Researcher: A tryptophan on a helix, with several arginines nearby, marks this site on the FAD assembly factor SdhE from the Solemya velum gill symbiont. The binder is an antibody Fv.

Target: MLSEDSVQDAEKLRWACRRGMRELDFWLRAFVDNGYDELSDEDKKNFVRLLGCQDQELFDWLMGKAAPIDPAFPSLIEKIKAASRPE

Starting binder: VH: QVQLQQSGAELAKPGASVNLSCKASGYTFIDYIMHWVKQRPGQGLEWIGYIDPKFDDISYNQQFKDKATLTADKSSSTAYMQLSRLTYEDSSVYYCAREMLDDEEDGYIVMVWGTGTTVTVSS VL: DVLMTQIPLSLPVSLGDQASISCRSSQNLQKSNGRIHLEWYLQKPGQSPKLLIYKASNRASGVPDRFSGSGSGTDFTLKISRVEAEDLGVYYCFQRFTLPLTFGSGTKLEIK

Structure prediction before any mutation:
């Protein structure tokens, strides 16, 4: 899915974040712009796996209505939420 | 009722530039990504790139990065593509195609295509 | 870049025949949630492309049920159970899984 070309990787990553749900798209876009580059290599791979989940699941996790089962995802969900908060 | 009206045919000389337009109606322009696609005579379709007027994002196919420039005018609901340094290989029909955001429960995005603009590069 | 290979490039038929068009992608178009980012378009002579099938097997609104799409992973098929004159034109498969977006080379459906 993502390649090692850093420019093409960023564009491909933004493409993967377009889901058609207004608030979900804003959260994912904000994280890609402001937080993704600071992730460890393992957490970058985990973020890409997270983007493979259903849109409603992602939305529910970000809204706090449910918790992911995969143990790698809770910390990522918190980082995504933090990147979209003002201040 | 979504309509994408593209500008009329262009005749240009090698080395010149042309500006193509795609006027959107029937939906809120800023809410949708606009794609551009090239079709050479007797050939298939090539994706050129997109512009997202909501975020002012532009992405190009690498093959077109030095050929095409995408812009949008939100006040007139019009997307533009400038083709520069024209060669005979740029003679093609150029389509705009708009993404339609989630009208279905599953969130899938589909494309609605414009009428096409023929560009002919000739001496 | 994802290469989209269509077979055949030209498909001559008699009206009423069944037609089958193959599309193979150079990488998997199926996301881990099962969603397949493969579409089929028909371009009739002098017209813009029109969507026939999305998500590999879902017919777009207004598309007759003689059109069916199938496949997963890297191998996809469009079938027309009984070809009618309005079905003639060029069929393209298209992937929106990753950038750059890419089309197949096209299959021209034409009368023998």
């Amino acid at each position: 899915m993502l390649s090692e070309d850093s420019v093409q990787d960023a564009e491909k990553l933004r493409w993967a974040c377009r889901r058609g749900m207004r608030e979900l798209d804003f959260w994912l876009r904000a994280f890609v712009d402001n937080g993704y580059d600071e992730l460890s290599d393992e957490d970058k791979k985990n973020f890409v796996r997270l983007l493979g989940c259903q849109d409603q699941e992602l939305f529910d996790w970000l809204m706090g209505k449910a918790a992911p089962i995969d143990p790698a995802f809770p910390s990522l969900i918190e980082k995504i939420k933090a990147a979209s908060r003002p201040e | 009722q979504v309509q994408l009206q593209q500008s009329g045919a262009e005749l240009a000389k090698p080395g010149a530039s042309v500006n193509l337009s795609c006027k959107a109606s029937g939906y809120t322009f800023i809410d949708y990504i606009m794609h551009w696609v090239k079709q050479r005579p007797g050939q298939g379709l090539e994706w050129i790139g997109y512009i997202d007027p909501k975020f002012d994002d532009i992405s190009y196919n690498q093959q077109f990065k030095d050929k095409a420039t995408l812009t949008a005018d939100k006040s007139s609901s019009t997307a533009y593509m400038q083709l520069s340094r024209l060669t005979y290989e740029d003679s093609s029909v150029y389509y705009c195609a708009r993404e339609m955001l989630d009208d279905e429960e599953d969130g899938y995005i589909v494309m609605v295509w414009g009428t096409g603009t023929t560009v002919t590069v000739s001496s | 870049d994802v290469l989209m290979t269509q077979i055949p490039l030209s498909l001559p038929v008699s009206l009423g025949d069944q037609a089958s068009i193959s599309c193979r992608s150079s990488q998997n178009l199926q996301k881990s949630n099962g969603r397949i980012h493969l579409e089929w378009y028909l371009q009739k002579p002098g017209q813009s492309p029109k969507l026939l099938i999305y998500k590999a097997s879902n017919r777009a609104s207004g598309v007759p049920d003689r059109f069916s799409g199938s496949g997963s992973g890297t191998d996809f098929t469009l079938k027309i159970s009984r070809v009618e004159a309005e079905d003639l034109g060029v069929y393209y498969c298209f992937q929106r899984f990753t950038l750059p977006l890419t089309f197949g080379s096209g299959t021209k459906l034409e009368i023998k």

Numbering is sequential along each chain. Binder residues carry HC or LC, for heavy or light chain, and unlabelled residues are the target's.

Modeller: Every structure and outcome here is a prediction, with no measured affinity behind it.

Researcher: HC Y50 in CDR-H2 and LC L99 and LC L101 in CDR-L3 all lie against W15, with LC L99 also reaching E11. Does HC Y50→D + LC L99→V + LC L101→I bind less well than the starting design?

Modeller: Yes, far less well by prediction, with no reliable pose. Adding charge and reshaping two leucines probably spoils the tryptophan's hydrophobic surroundings, though no single mutation can be blamed.

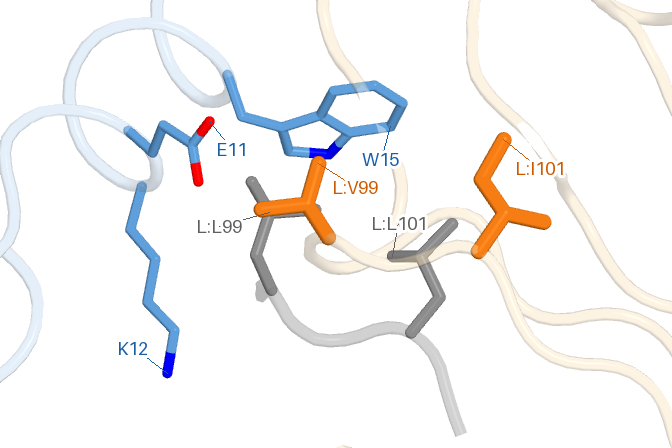
LC L99→V + LC L101→I beside E11, K12 and W15, with old side chains gray, new ones orange and target residues blue. Here and below, any dashes link polar atoms that lie close in one sampled model; the discussion ignores those that don't recur across predictions.

Researcher: HC K54 sits near the similarly charged R22, HC F55 rests on F26 and R29, and HC I109 grazes R18 and G20. Is HC K54→I + HC F55→Q + HC I109→S likely to strengthen binding?

Modeller: No, it is predicted to be neutral. Only the glutamine holds a contact, a hydrogen bond to R29, while HC D57 gains a salt bridge with R14. Polar gains may offset lost aromatic packing.

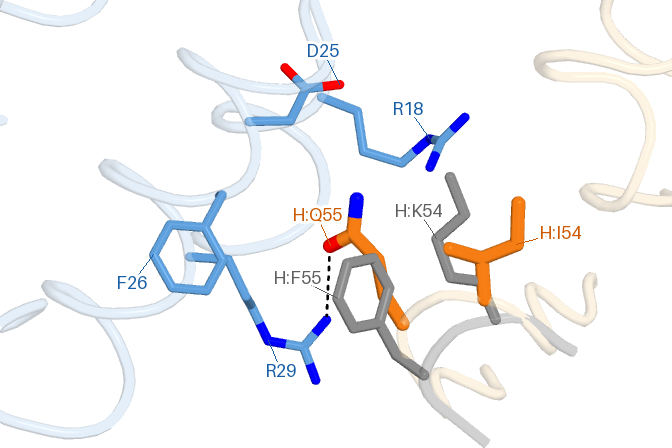
HC F55→Q + HC K54→I with R18, D25, F26 and R29.

Researcher: In CDR-L1, LC S32 hydrogen-bonds to the G52 backbone. Does LC S32→N disrupt association?

Modeller: No, predicted association is unaffected. Asparagine rests against G52 instead, apparently an even trade.

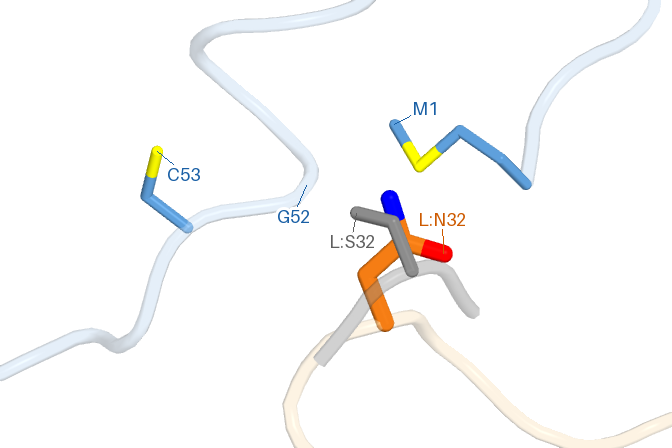
LC S32→N with M1, G52 and C53.

Researcher: LC T98 only brushes K12 and W15. Would LC T98→G help or hurt?

Modeller: Hurt, in the prediction, and the pose becomes uncertain. Glycine may loosen CDR-L3, which carries several W15 contacts.

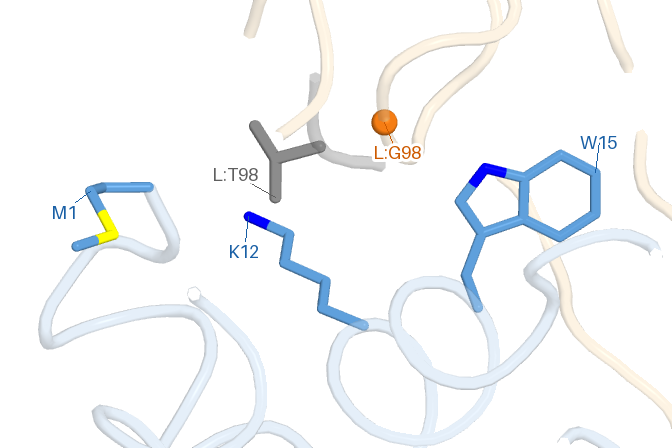
LC T98→G with M1, K12 and W15.

Researcher: HC I33 in CDR-H1 leans on R18, and HC S59 skims E11. Does HC I33→D + HC S59→R + LC T98→L bind less well than the running best?

Modeller: Yes, predicted binding is far poorer, with no dependable pose. The new charges look complementary, but lost packing or added bulk may outweigh that.

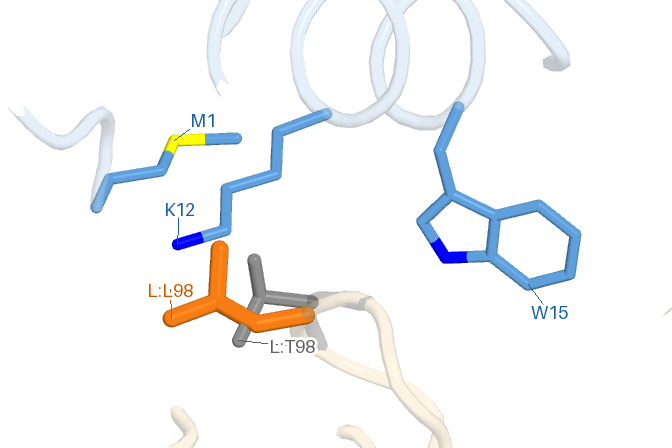
LC T98→L laid onto the earlier design's pose, with M1, K12 and W15.

Researcher: HC E99 in CDR-H3 grazes W15, LC K31 has no stable contact, and LC S32 bonds to G52. Is HC E99→D + LC K31→R + LC S32→N likely to strengthen binding?

Modeller: Yes, the prediction improves, making this the running best. The shorter acid pairs with R18, the arginine brushes A16, and the asparagine rests on G52. Since LC S32→N alone is neutral, the other mutations probably matter.

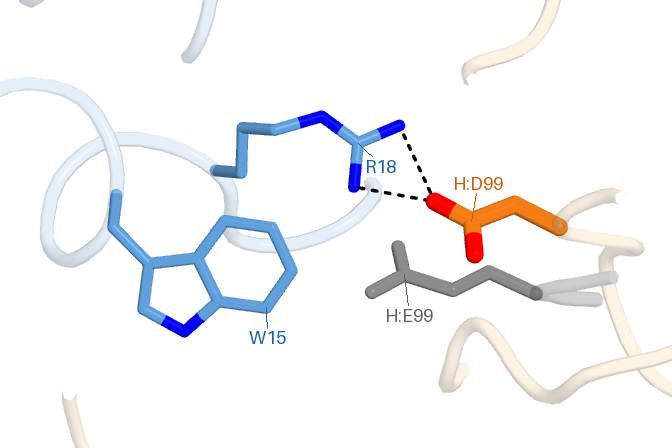
HC E99→D with W15 and R18.

Researcher: HC P53 is out of contact, HC D106 skims R19, and LC N33 hydrogen-bonds along G52, C53 and Q54. Does HC P53→L + HC D106→P + LC N33→D disrupt association?

Modeller: No, predicted association is promoted, and all three carry forward. Neither HC residue holds a contact, while LC D33 keeps Q54 packing but sits near the similarly charged D55. These contacts don't explain the gain.

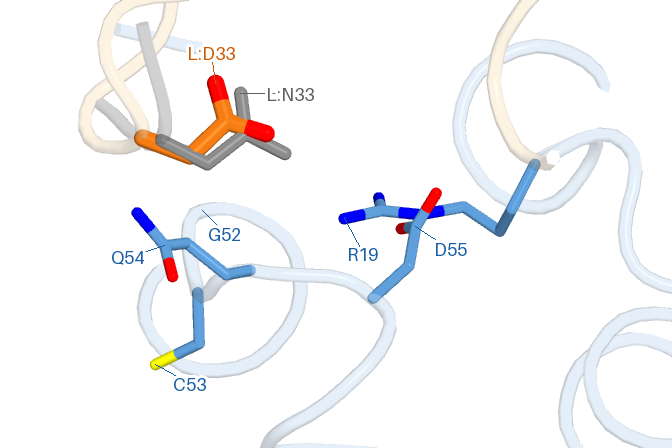
LC N33→D with R19, G52, C53, Q54 and D55.

Researcher: HC Y50 and LC L101 flank W15, and HC D103 brushes G20. Would HC Y50→W + HC D103→S + LC L101→V help or hurt?

Modeller: Hurt, by a large predicted margin. The tryptophan and valine still meet W15, and the serine loses contact. Exact shape around W15 may matter beyond hydrophobicity.

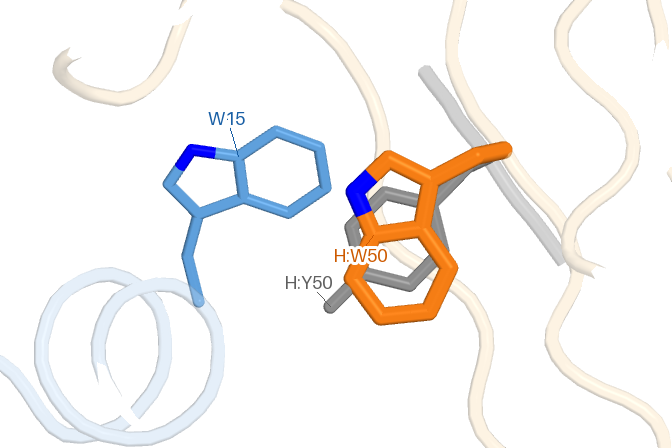
HC Y50→W with W15.

Researcher: HC G107 lightly touches R19, G20 and D55. Does HC G107→S bind less well than the running best?

Modeller: No, about as well in the model. Serine makes no lasting contact, so those touches seem dispensable.

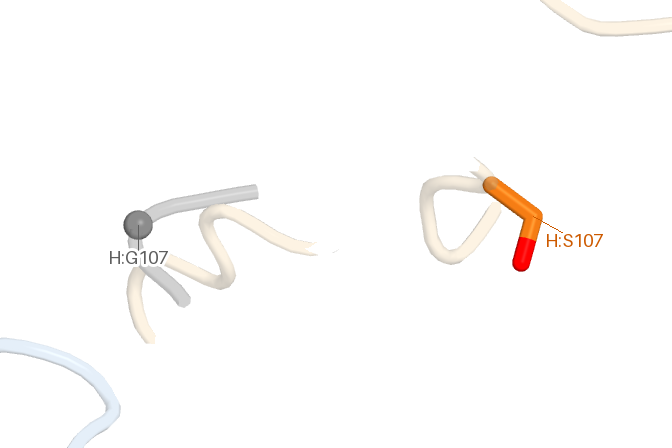
HC G107→S, with the old binder laid onto the new pose and no target residue close enough to draw.

Researcher: HC D57 lies against R29 and forms a salt bridge with it. Is HC D57→A likely to strengthen binding?

Modeller: No, it is predicted to weaken it. Alanine hardly reaches R29, and this lone mutation suggests the charge pair matters.

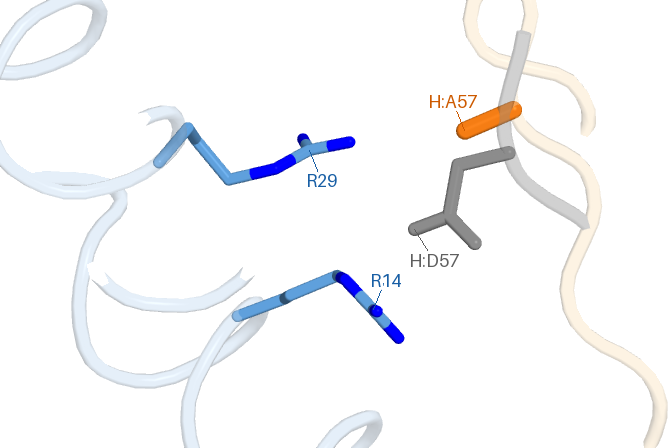
HC D57→A with R14 and R29.

Researcher: HC H35 also borders W15. Does HC H35→M disrupt association?

Modeller: No, modelled association is unaffected. Flexible methionine seems to fill the same role against W15, which HC I33 now touches too.

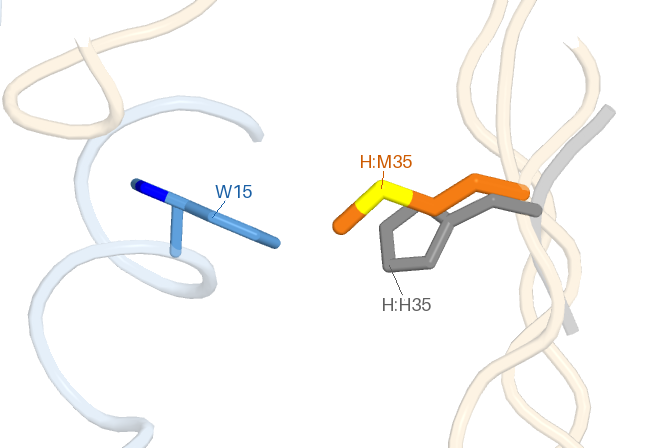
HC H35→M with W15.

Researcher: HC D57 pairs with R29, HC S59 now hydrogen-bonds to E11, and HC D102 grazes G20. Would HC D57→E + HC S59→T + HC D102→F help or hurt?

Modeller: Neither, really, by prediction. Glutamate bridges both R14 and R29, threonine rests on E11, and phenylalanine finds no partner. Keeping an acid facing R29 may be enough.

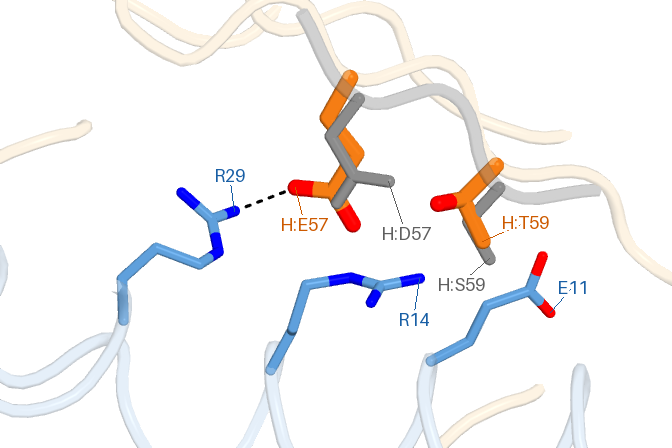
HC D57→E + HC S59→T with E11, R14 and R29.

Researcher: LC L29 has no regular target contact. Does LC L29→V bind less well than the running best?

Modeller: No, it is predicted to bind better and becomes the running best. Valine stays out of contact, but LC R31 gains G52 packing and a salt bridge with D55, and LC D33 meets C53. The smaller residue probably repositions CDR-L1. HC D99 loses its R18 bridge.

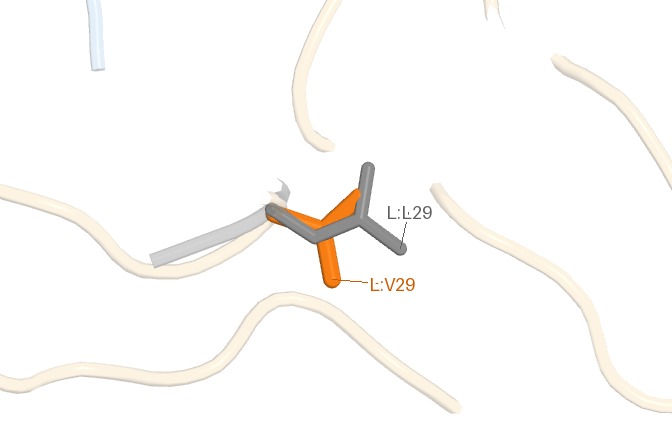
LC L29→V, with no target residue close enough to draw.

Researcher: HC I33 lies on R18, LC R31 engages G52 and D55 near the positive R19, and LC R96 has a backbone hydrogen bond to W15. Is HC I33→D + LC R31→Q + LC R96→I likely to strengthen binding?

Modeller: No, predicted binding weakens greatly. The aspartate pairs with R18 and the isoleucine keeps the backbone bond, but glutamine only skims the target. Losing the D55 bridge and R18 packing may outweigh the new charge pair.

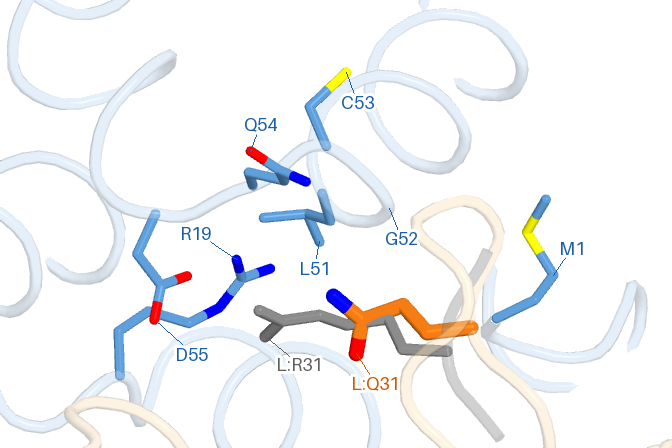
LC R31→Q with M1, R19, L51, G52, C53, Q54 and D55.

Researcher: LC F97 rests on M1. Does LC F97→E disrupt association?

Modeller: Yes, in the prediction. Glutamate hydrogen-bonds to the M1 and L2 backbone, but LC R31 and LC D33 lose contacts with G52. Engaging the target's terminus this way may displace CDR-L1.

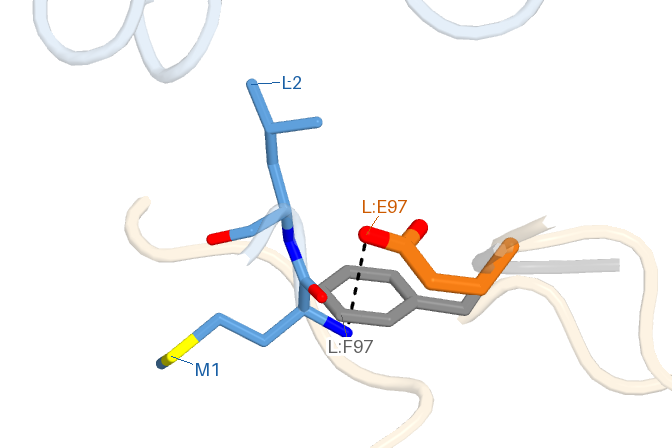
LC F97→E with M1 and L2.

Researcher: HC K54 currently holds no firm contact. Would HC K54→Y help or hurt?

Modeller: Help, by prediction, so it joins the running best. Tyrosine only brushes R18 and R22. Removing a positive charge near arginines may contribute, although the earlier candidate containing HC K54→I shows no net gain.

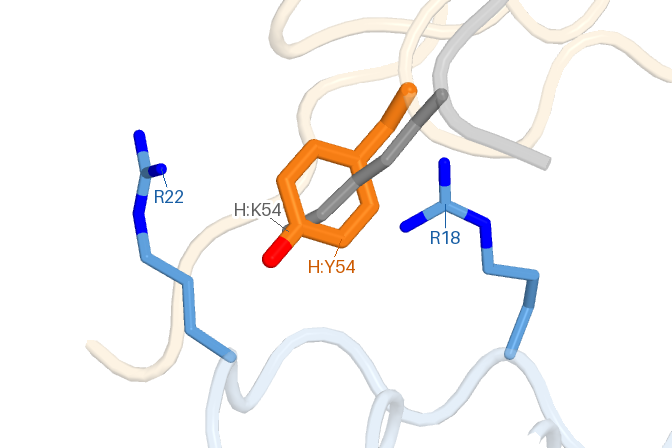
HC K54→Y with R18 and R22.

Researcher: HC Y32 is out of contact, LC R35 pairs with D55, and LC R96 bonds to W15 through backbone. Does HC Y32→H + LC R35→N + LC R96→M bind less well than the running best?

Modeller: Yes, less well in the model. Methionine keeps the bond and adds W15 packing, but neither histidine nor asparagine engages the target. The lost D55 bridge is a plausible, unisolated cause.

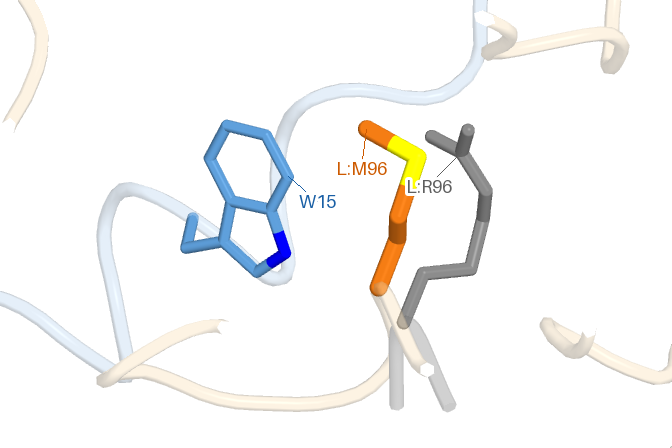
LC R96→M with W15.

Researcher: Which design comes out best?

Modeller: The one carrying HC P53→L + HC K54→Y + HC E99→D + HC D106→P + LC L29→V + LC K31→R + LC S32→N + LC N33→D. Its predicted binding is far better than the start's, with a confidently modelled interface.

Best design: VH: QVQLQQSGAELAKPGASVNLSCKASGYTFIDYIMHWVKQRPGQGLEWIGYIDLYFDDISYNQQFKDKATLTADKSSSTAYMQLSRLTYEDSSVYYCARDMLDDEEPGYIVMVWGTGTTVTVSS VL: DVLMTQIPLSLPVSLGDQASISCRSSQNVQRNDGRIHLEWYLQKPGQSPKLLIYKASNRASGVPDRFSGSGSGTDFTLKISRVEAEDLGVYYCFQRFTLPLTFGSGTKLEIK

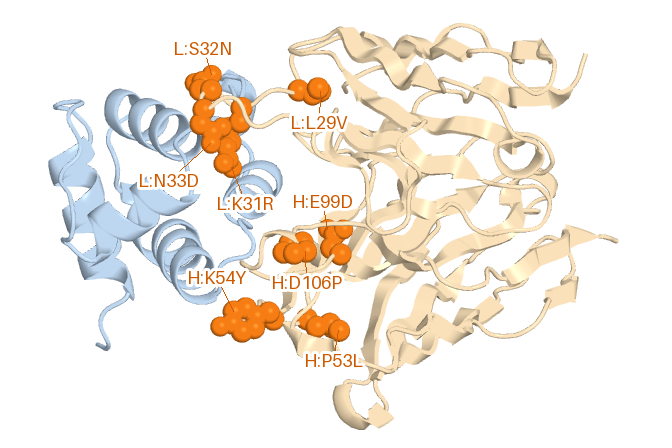
The whole final complex, with the target pale blue, the binder pale orange and side chains that differ from the start as orange spheres.

Researcher: What does this target want from a binder?

Modeller: The predictions favor a close fit around W15 from HC Y50, LC L99 and LC L101, with histidine or methionine at HC 35. They favor acids facing the arginines: HC D31 at R22, HC D52 at R18 and especially HC D57 at R29, alongside packing from HC I33 and HC F55 and an uncharged tyrosine at HC 54. Opposite D55 they favor LC R31 and LC R35, with valine at LC 29 apparently settling that loop against G52 to Q54.

They disfavor removing the acid at HC 57, glycine at LC 98 and glutamate at LC 97. Reshaping the residues at HC 50 and LC 101, putting aspartate at HC 33 and removing either arginine opposite D55 also look risky, though that evidence comes only from combined mutations.